Interviewer: The target is the ATP synthase epsilon chain from Planctomycetota: MAQSKGIELVVVTPERQVLSQTVHSVVIPAHDGELGVLPGRASLMCELGIGQLRYSDAAGEHRLFIDGGFAQVHQNSVAVLTTRALSSGEITDDLIRGEESAESGAAARPAAQRQLAHRRVSVMRALRPTRR

The starting binder is a nanobody, numbered sequentially along its chain: QVQLVESGGGLVQAGGSLRLSCAASRRTYGIITMAWFRQAPGKEREFVAKILWYYGSTTYGDSVKGRFTISRDNAEYLVYLQMDSLKPEDTAVYYCAAKDYFLRDPSGDEYDYWGQGTQVTVSS

In silico complex, binder last:
Amino acid sequence: MAQSKGIELVVVTPERQVLSQTVHSVVIPAHDGELGVLPGRASLMCELGIGQLRYSDAAGEHRLFIDGGFAQVHQNSVAVLTTRALSSGEITDDLIRGEESAESGAAARPAAQRQLAHRRVSVMRALRPTRR
Amino acid sequence: QVQLVESGGGLVQAGGSLRLSCAASRRTYGIITMAWFRQAPGKEREFVAKILWYYGSTTYGDSVKGRFTISRDNAEYLVYLQMDSLKPEDTAVYYCAAKDYFLRDPSGDEYDYWGQGTQVTVSS
Repeated sequence: MAQSKGIELVVVTPERQVLSQTVHSVVIPAHDGELGVLPGRASLMCELGIGQLRYSDAAGEHRLFIDGGFAQVHQNSVAVLTTRALSSGEITDDLIRGEESAESGAAARPAAQRQLAHRRVSVMRALRPTRR
Repeated sequence: QVQLVESGGGLVQAGGSLRLSCAASRRTYGIITMAWFRQAPGKEREFVAKILWYYGSTTYGDSVKGRFTISRDNAEYLVYLQMDSLKPEDTAVYYCAAKDYFLRDPSGDEYDYWGQGTQVTVSS
């Protein structure tokens, strides 16, 4: 029954613990691609990009916007440390407009920061709840 | 602002035991490593033990392996150093240190927070 164990998923920001639960599966947005966490895999630490954290439980699949960060994976535990983690419902049109303003108004900002702002908008739009 | 505070130091006979503890002044979600170092007068600071906070993996310096044990209490956000079979050579000021991912911490061996230290003296 070792393969039937859940995965202990913890997601934190500097301000709070966003999530702490046992889940069935986790996919983290590693810097250069998605990484699935399998039971019994070797321990690793990796840098995260701007992307989706996906996890599943009995209620189905869930997604969080992750604004870069760091992951520690050990046995059946995954810890995600990020500056910002948002659920689909927390991503509003106003938030996206704020990110778009930072992207287009960033003429005085380094190109790398403009590229990150563009990536945030792209990921947020992919996670945005539909109009109700 | 995070401060680390050590306690549990003191005078002990060779062969005896002490338990040091280290507390953070406030909850800090970004700590990924906590460690103990020690420094005797006139000597360089020496690594003693570390623990990776979120999953508990531990590492020890060669001079203390098998005698010292680092552990943590997640609920109280505390780190302990159990020191058994103490020797006069273990006499030093012991410092708690931590790495915080959310501070701009470089990769490698640098630590972001340091305690004031607690004296351990082992008499022969």

Where do they meet?

Designer: Mostly on target strands, where hydrophobic Val12, Phe70, Ala79 and Leu81 lie alongside polar Gln72 and His74. The binder contributes Tyr29 from CDR1, Tyr54 and Tyr55 from CDR2, and Tyr101 and Phe102 from CDR3. All structures, gains, losses and neutral effects here are computational estimates, not measurements.

Interviewer: Does L52W, in CDR2, impair binding?

Designer: No, it improves predicted binding. Leucine makes no steady contact, whereas the larger tryptophan reaches target Met45 and Gln72, plausibly filling a gap. Binder Ile32 also gains contacts with target Phe70 and Gln72. This candidate becomes the parent, the best design so far, on which further replacements are made.

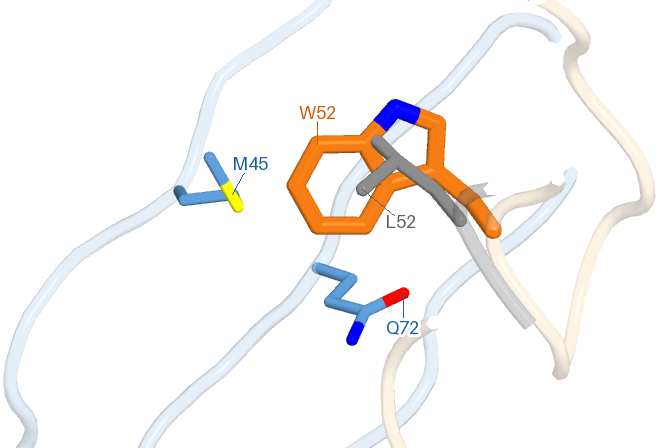
L52W beside Met45 and Gln72, with the old side chain gray, the new one orange and target residues blue. Only one of the repeated predictions is pictured each time, with dashes for its possible hydrogen bonds; the text counts only contacts that most of the models share.

Interviewer: Do Y101R and F102W together weaken binding?

Designer: Yes, greatly, in the prediction. In the parent, Tyr101 hydrogen-bonds to the target's Gly69 backbone and lies against Phe70 and Leu81, while Phe102 meets target Thr13, Pro14, Leu81, Thr82 and Thr83. The candidate has no reliable placement. Added charge or bulk could be responsible.

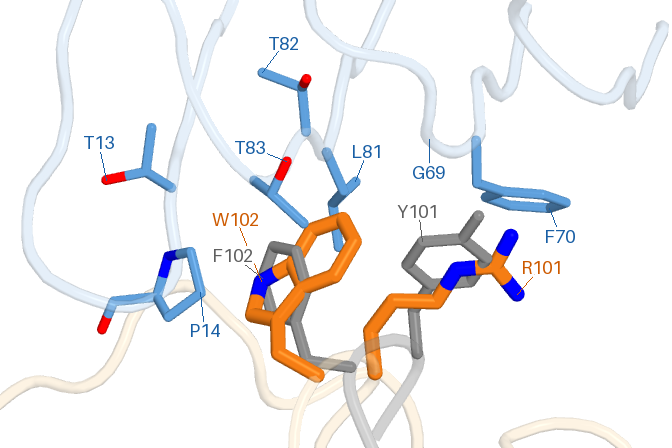
Y101R and F102W with target Pro14, Gly69, Phe70 and Leu81.

Interviewer: Assume S57G is introduced in CDR2. Is binding predicted to drop?

Designer: No, it should stay about level. Serine's contact with target His74 goes, as do binder Ile32's new contacts, apparently at little cost. The parent stays.

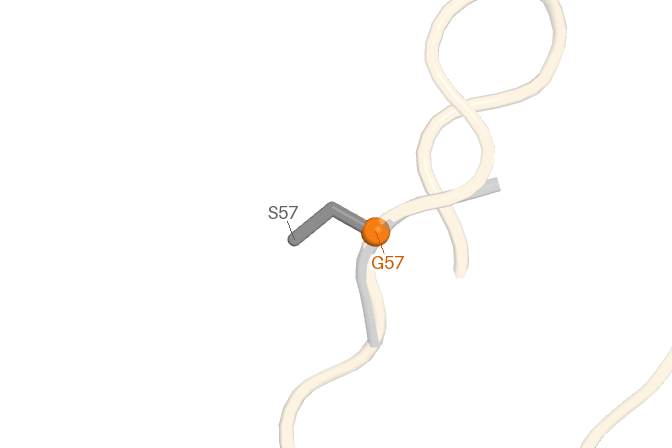
S57G, with the old binder overlaid on the new pose and no target residue close enough to draw.

Interviewer: Does S57L impair binding?

Designer: No, predicted binding is left intact. Leucine finds no steady partner, and the same contacts disappear. With no gain, the parent stays.

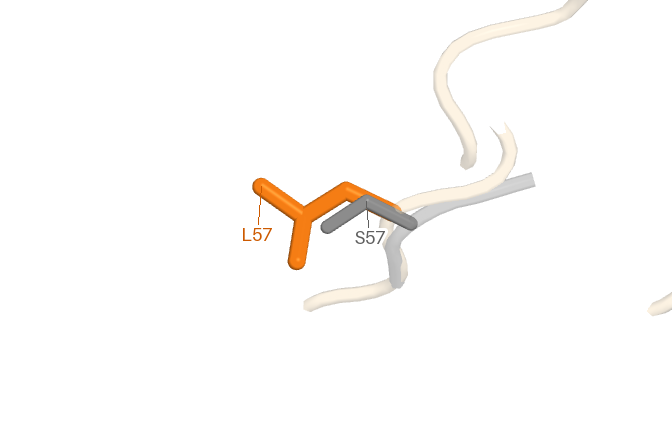
S57L, with the old binder overlaid on the new pose and no target residue near enough to show.

Interviewer: Does Y55S combined with S57L weaken binding?

Designer: No, the pair is predicted to strengthen it. Ser55 gives up tyrosine's contacts with target Val73 and Ser77, but it and binder Tyr54 gain backbone hydrogen bonds to target Gln72. Leu57 now reaches target Met45 and His74. Since S57L alone is neutral, shrinking residue 55 may let the loop settle closer. Both replacements enter the parent.

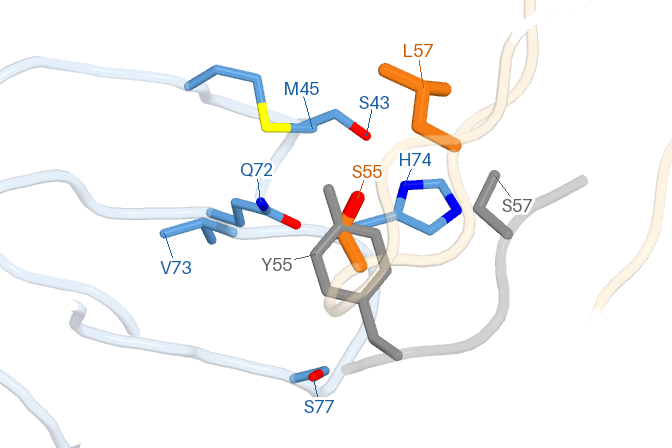
Y55S and S57L with target Met45, Gln72 and His74.

Interviewer: Assume F102K is introduced. Is binding predicted to drop?

Designer: Yes, sharply, and no convincing pose remains. A charged, flexible lysine is probably a poor substitute for a flat ring against target Pro14 and Leu81.

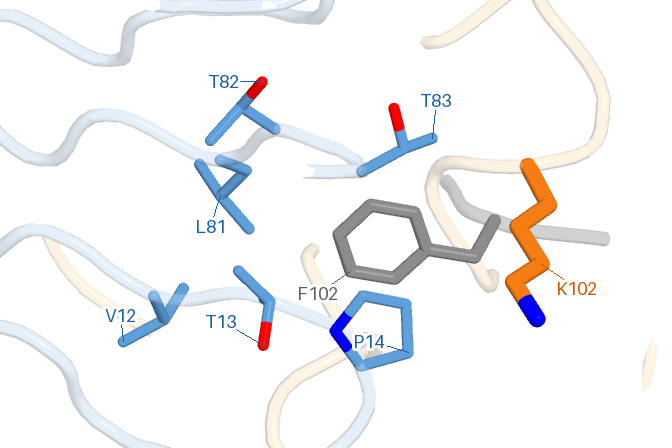
F102K with target Thr13, Pro14 and Leu81.

Interviewer: Do Y101N and F102L impair binding?

Designer: Yes, predicted binding is badly impaired. Asn101 keeps none of tyrosine's steady contacts. Leu102 still touches target Thr13, Pro14 and Leu81, but misses Thr82 and Thr83. Both smaller residues cover less surface, and their effects can't be separated.

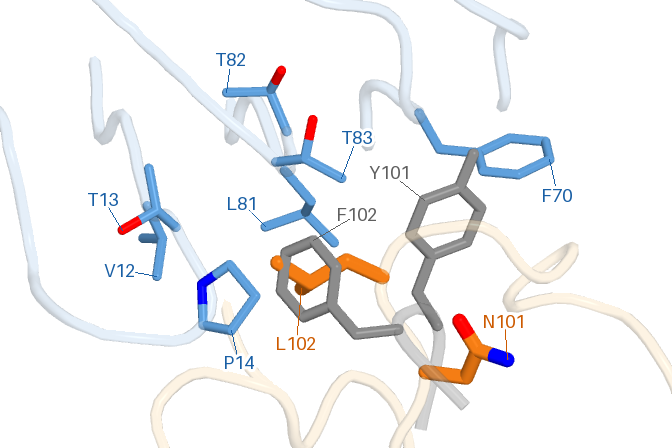
Y101N and F102L with target Pro14, Phe70 and Leu81.

Interviewer: Does G30L, in CDR1, with F102V weaken binding?

Designer: Yes, the modelled loss is large, and the binder's position becomes uncertain. Gly30 only grazes target Leu81 in the parent. Leucine might crowd that spot, or valine might be too short to replace Phe102's ring.

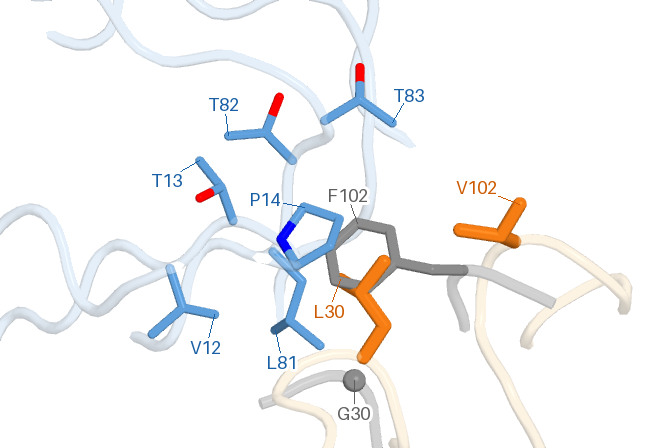
G30L and F102V with target Val12, Pro14 and Leu81.

Interviewer: Assume W52L and Y101F are introduced. Is binding predicted to drop?

Designer: Yes, it's predicted to drop. Leu52 retains target Met45 and Gln72 but loses Phe70, which tryptophan touches in this parent. Phe101 keeps the ring contacts but loses the hydrogen bond to target Gly69. Either could matter.

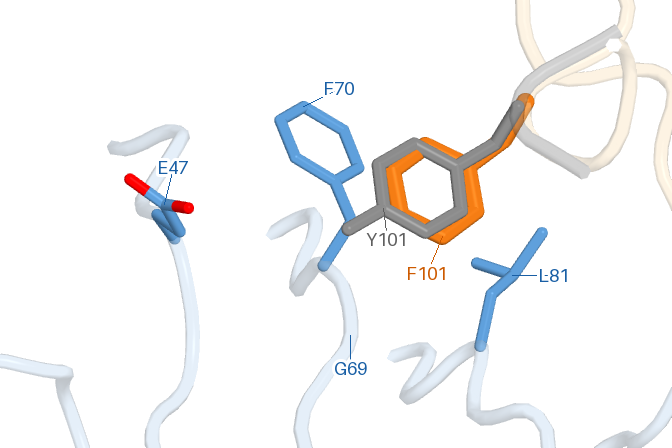
Y101F with target Glu47, Gly69, Phe70 and Leu81.

Interviewer: Does Y101F alone impair binding?

Designer: Yes, predicted binding is impaired. The ring still rests on target Gly69, Phe70 and Leu81, so this points to tyrosine's hydroxyl and its hydrogen bond as the missing piece.

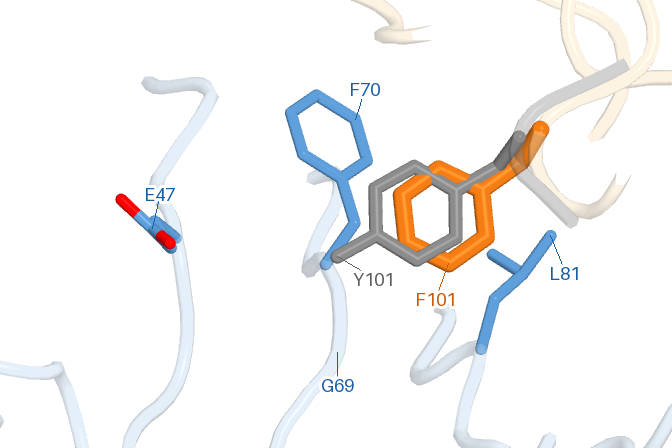
Y101F alone, with target Gly69, Phe70 and Leu81.

Interviewer: Does Y54L weaken binding?

Designer: Yes, severely, by prediction. The parent's Tyr54 covers target Ala79 and Leu81 and makes a backbone hydrogen bond to Gln72. With leucine, no dependable pose emerges, which suggests that being hydrophobic isn't enough here.

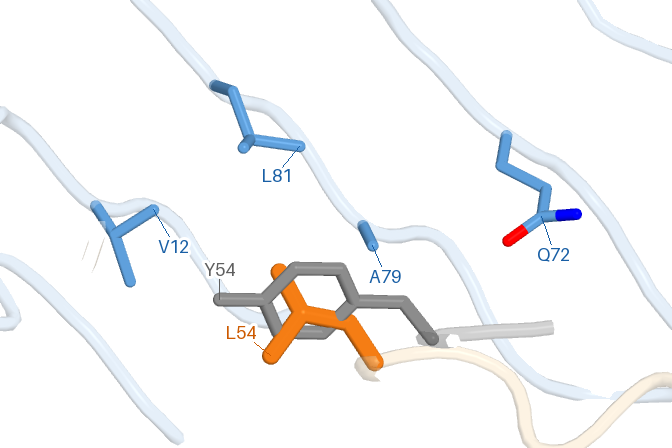
Y54L with target Val12, Gln72, Ala79 and Leu81.

Interviewer: Assume S55T and L57T are introduced. Is binding predicted to drop?

Designer: Yes, a drop is expected. Thr55 adds contact with target Ser77, and Thr57 hydrogen-bonds to His74. But the backbone bonds to target Gln72 go, as does Leu57's contact with Met45. The new polar bond apparently doesn't compensate, and the parent stays.

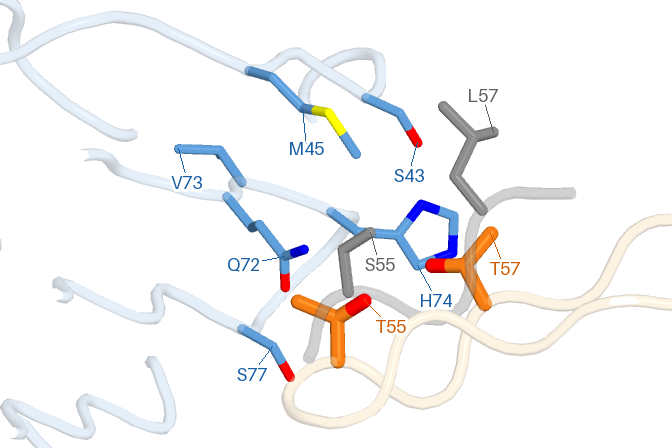
S55T and L57T with target Met45, Gln72, His74 and Ser77.

Interviewer: Does S55V impair binding?

Designer: No, it improves predicted binding and joins the parent. Valine keeps contact with target Gln72 and His74 and adds Ser77 and Val78, while binder Trp52 trades target Phe70 for Leu44. The backbone bonds from residues 54 and 55 to Gln72 vanish here too, so they seem dispensable when a compact, nonpolar side chain fits well.

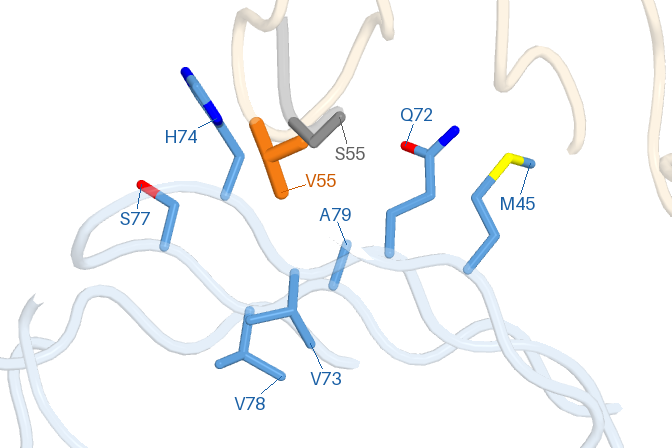
S55V with target Gln72, His74, Ser77 and Val78.

Interviewer: Does Y29D weaken binding?

Designer: Yes, the computed loss is large. Tyrosine spans target Val12, Glu15, Arg16 and Gln17, while aspartate touches only Val12. Lost coverage probably matters, and a negative charge near Glu15 may add to it.

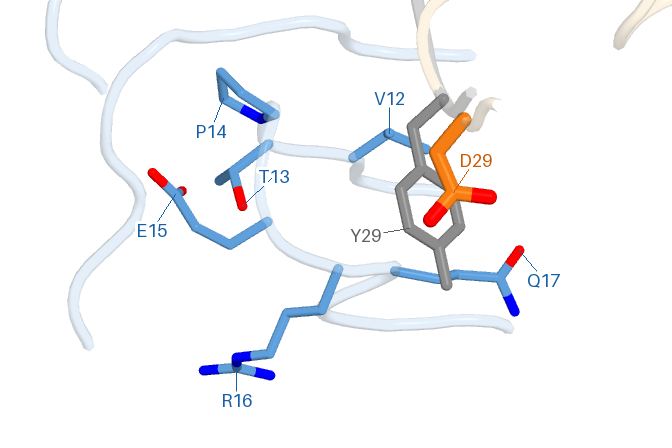
Y29D with target Val12, Glu15, Arg16 and Gln17.

Interviewer: Assume Y54I is introduced. Is binding predicted to drop?

Designer: Yes, it's predicted to fall. In this parent, Tyr54 covers target Val10, Val12, Ala79 and Leu81. Isoleucine keeps only Val10 and Ala79, seemingly too small to span the patch.

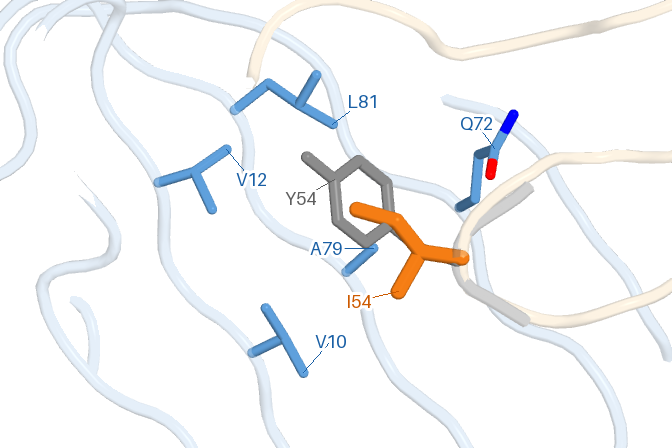
Y54I with target Val10, Val12, Ala79 and Leu81.

Interviewer: Do Y54L and G56S impair binding?

Designer: Yes, predicted binding is heavily impaired. Leu54 holds target Ala79 and Leu81 but loses Val10 and Val12, and binder Val55 loses target Val78. Residue 56 only brushes target His74 either way. This fits the earlier Y54L result, though serine may contribute.

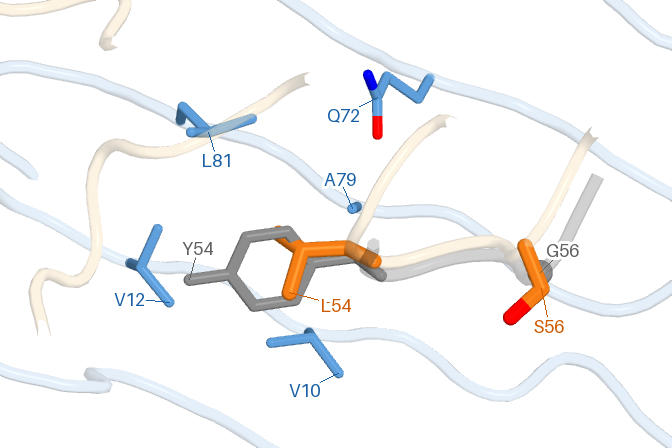
Y54L and G56S with target Val10, Val12, Ala79 and Leu81.

Interviewer: Which design comes out best?

Designer: The one carrying L52W, Y55V and S57L relative to the start: QVQLVESGGGLVQAGGSLRLSCAASRRTYGIITMAWFRQAPGKEREFVAKIWWYVGLTTYGDSVKGRFTISRDNAEYLVYLQMDSLKPEDTAVYYCAAKDYFLRDPSGDEYDYWGQGTQVTVSS

Its predicted binding is far better than the starting binder's, with moderate confidence in the modelled interface.

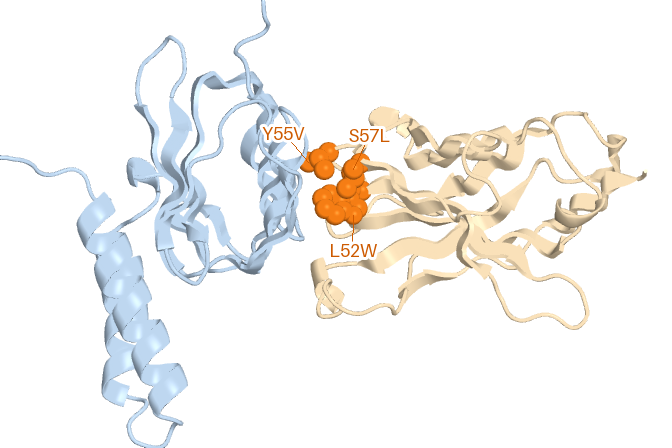
The final complex, with the target pale blue, the binder pale orange and the changed side chains as orange spheres.

Interviewer: What does this target want from a binder?

Designer: The predictions favor aromatic coverage around its Val12 and Leu81. That means binder Tyr29 along target Val12 and Glu15 to Gln17, Tyr54 across the hydrophobic strand patch, Phe102 against Pro14 and Leu81, and Tyr101 with its hydroxyl bonded to the Gly69 backbone.

In CDR2, they favor large Trp52 beside target Met45 and compact Val55 near His74 and Val78. Position 57 looks more tolerant, with leucine helping, if at all, only in combination. They argue against shrinking the aromatics at 29, 52, 54, 101 and 102, putting charges at 29 or 102, or removing Tyr101's hydroxyl.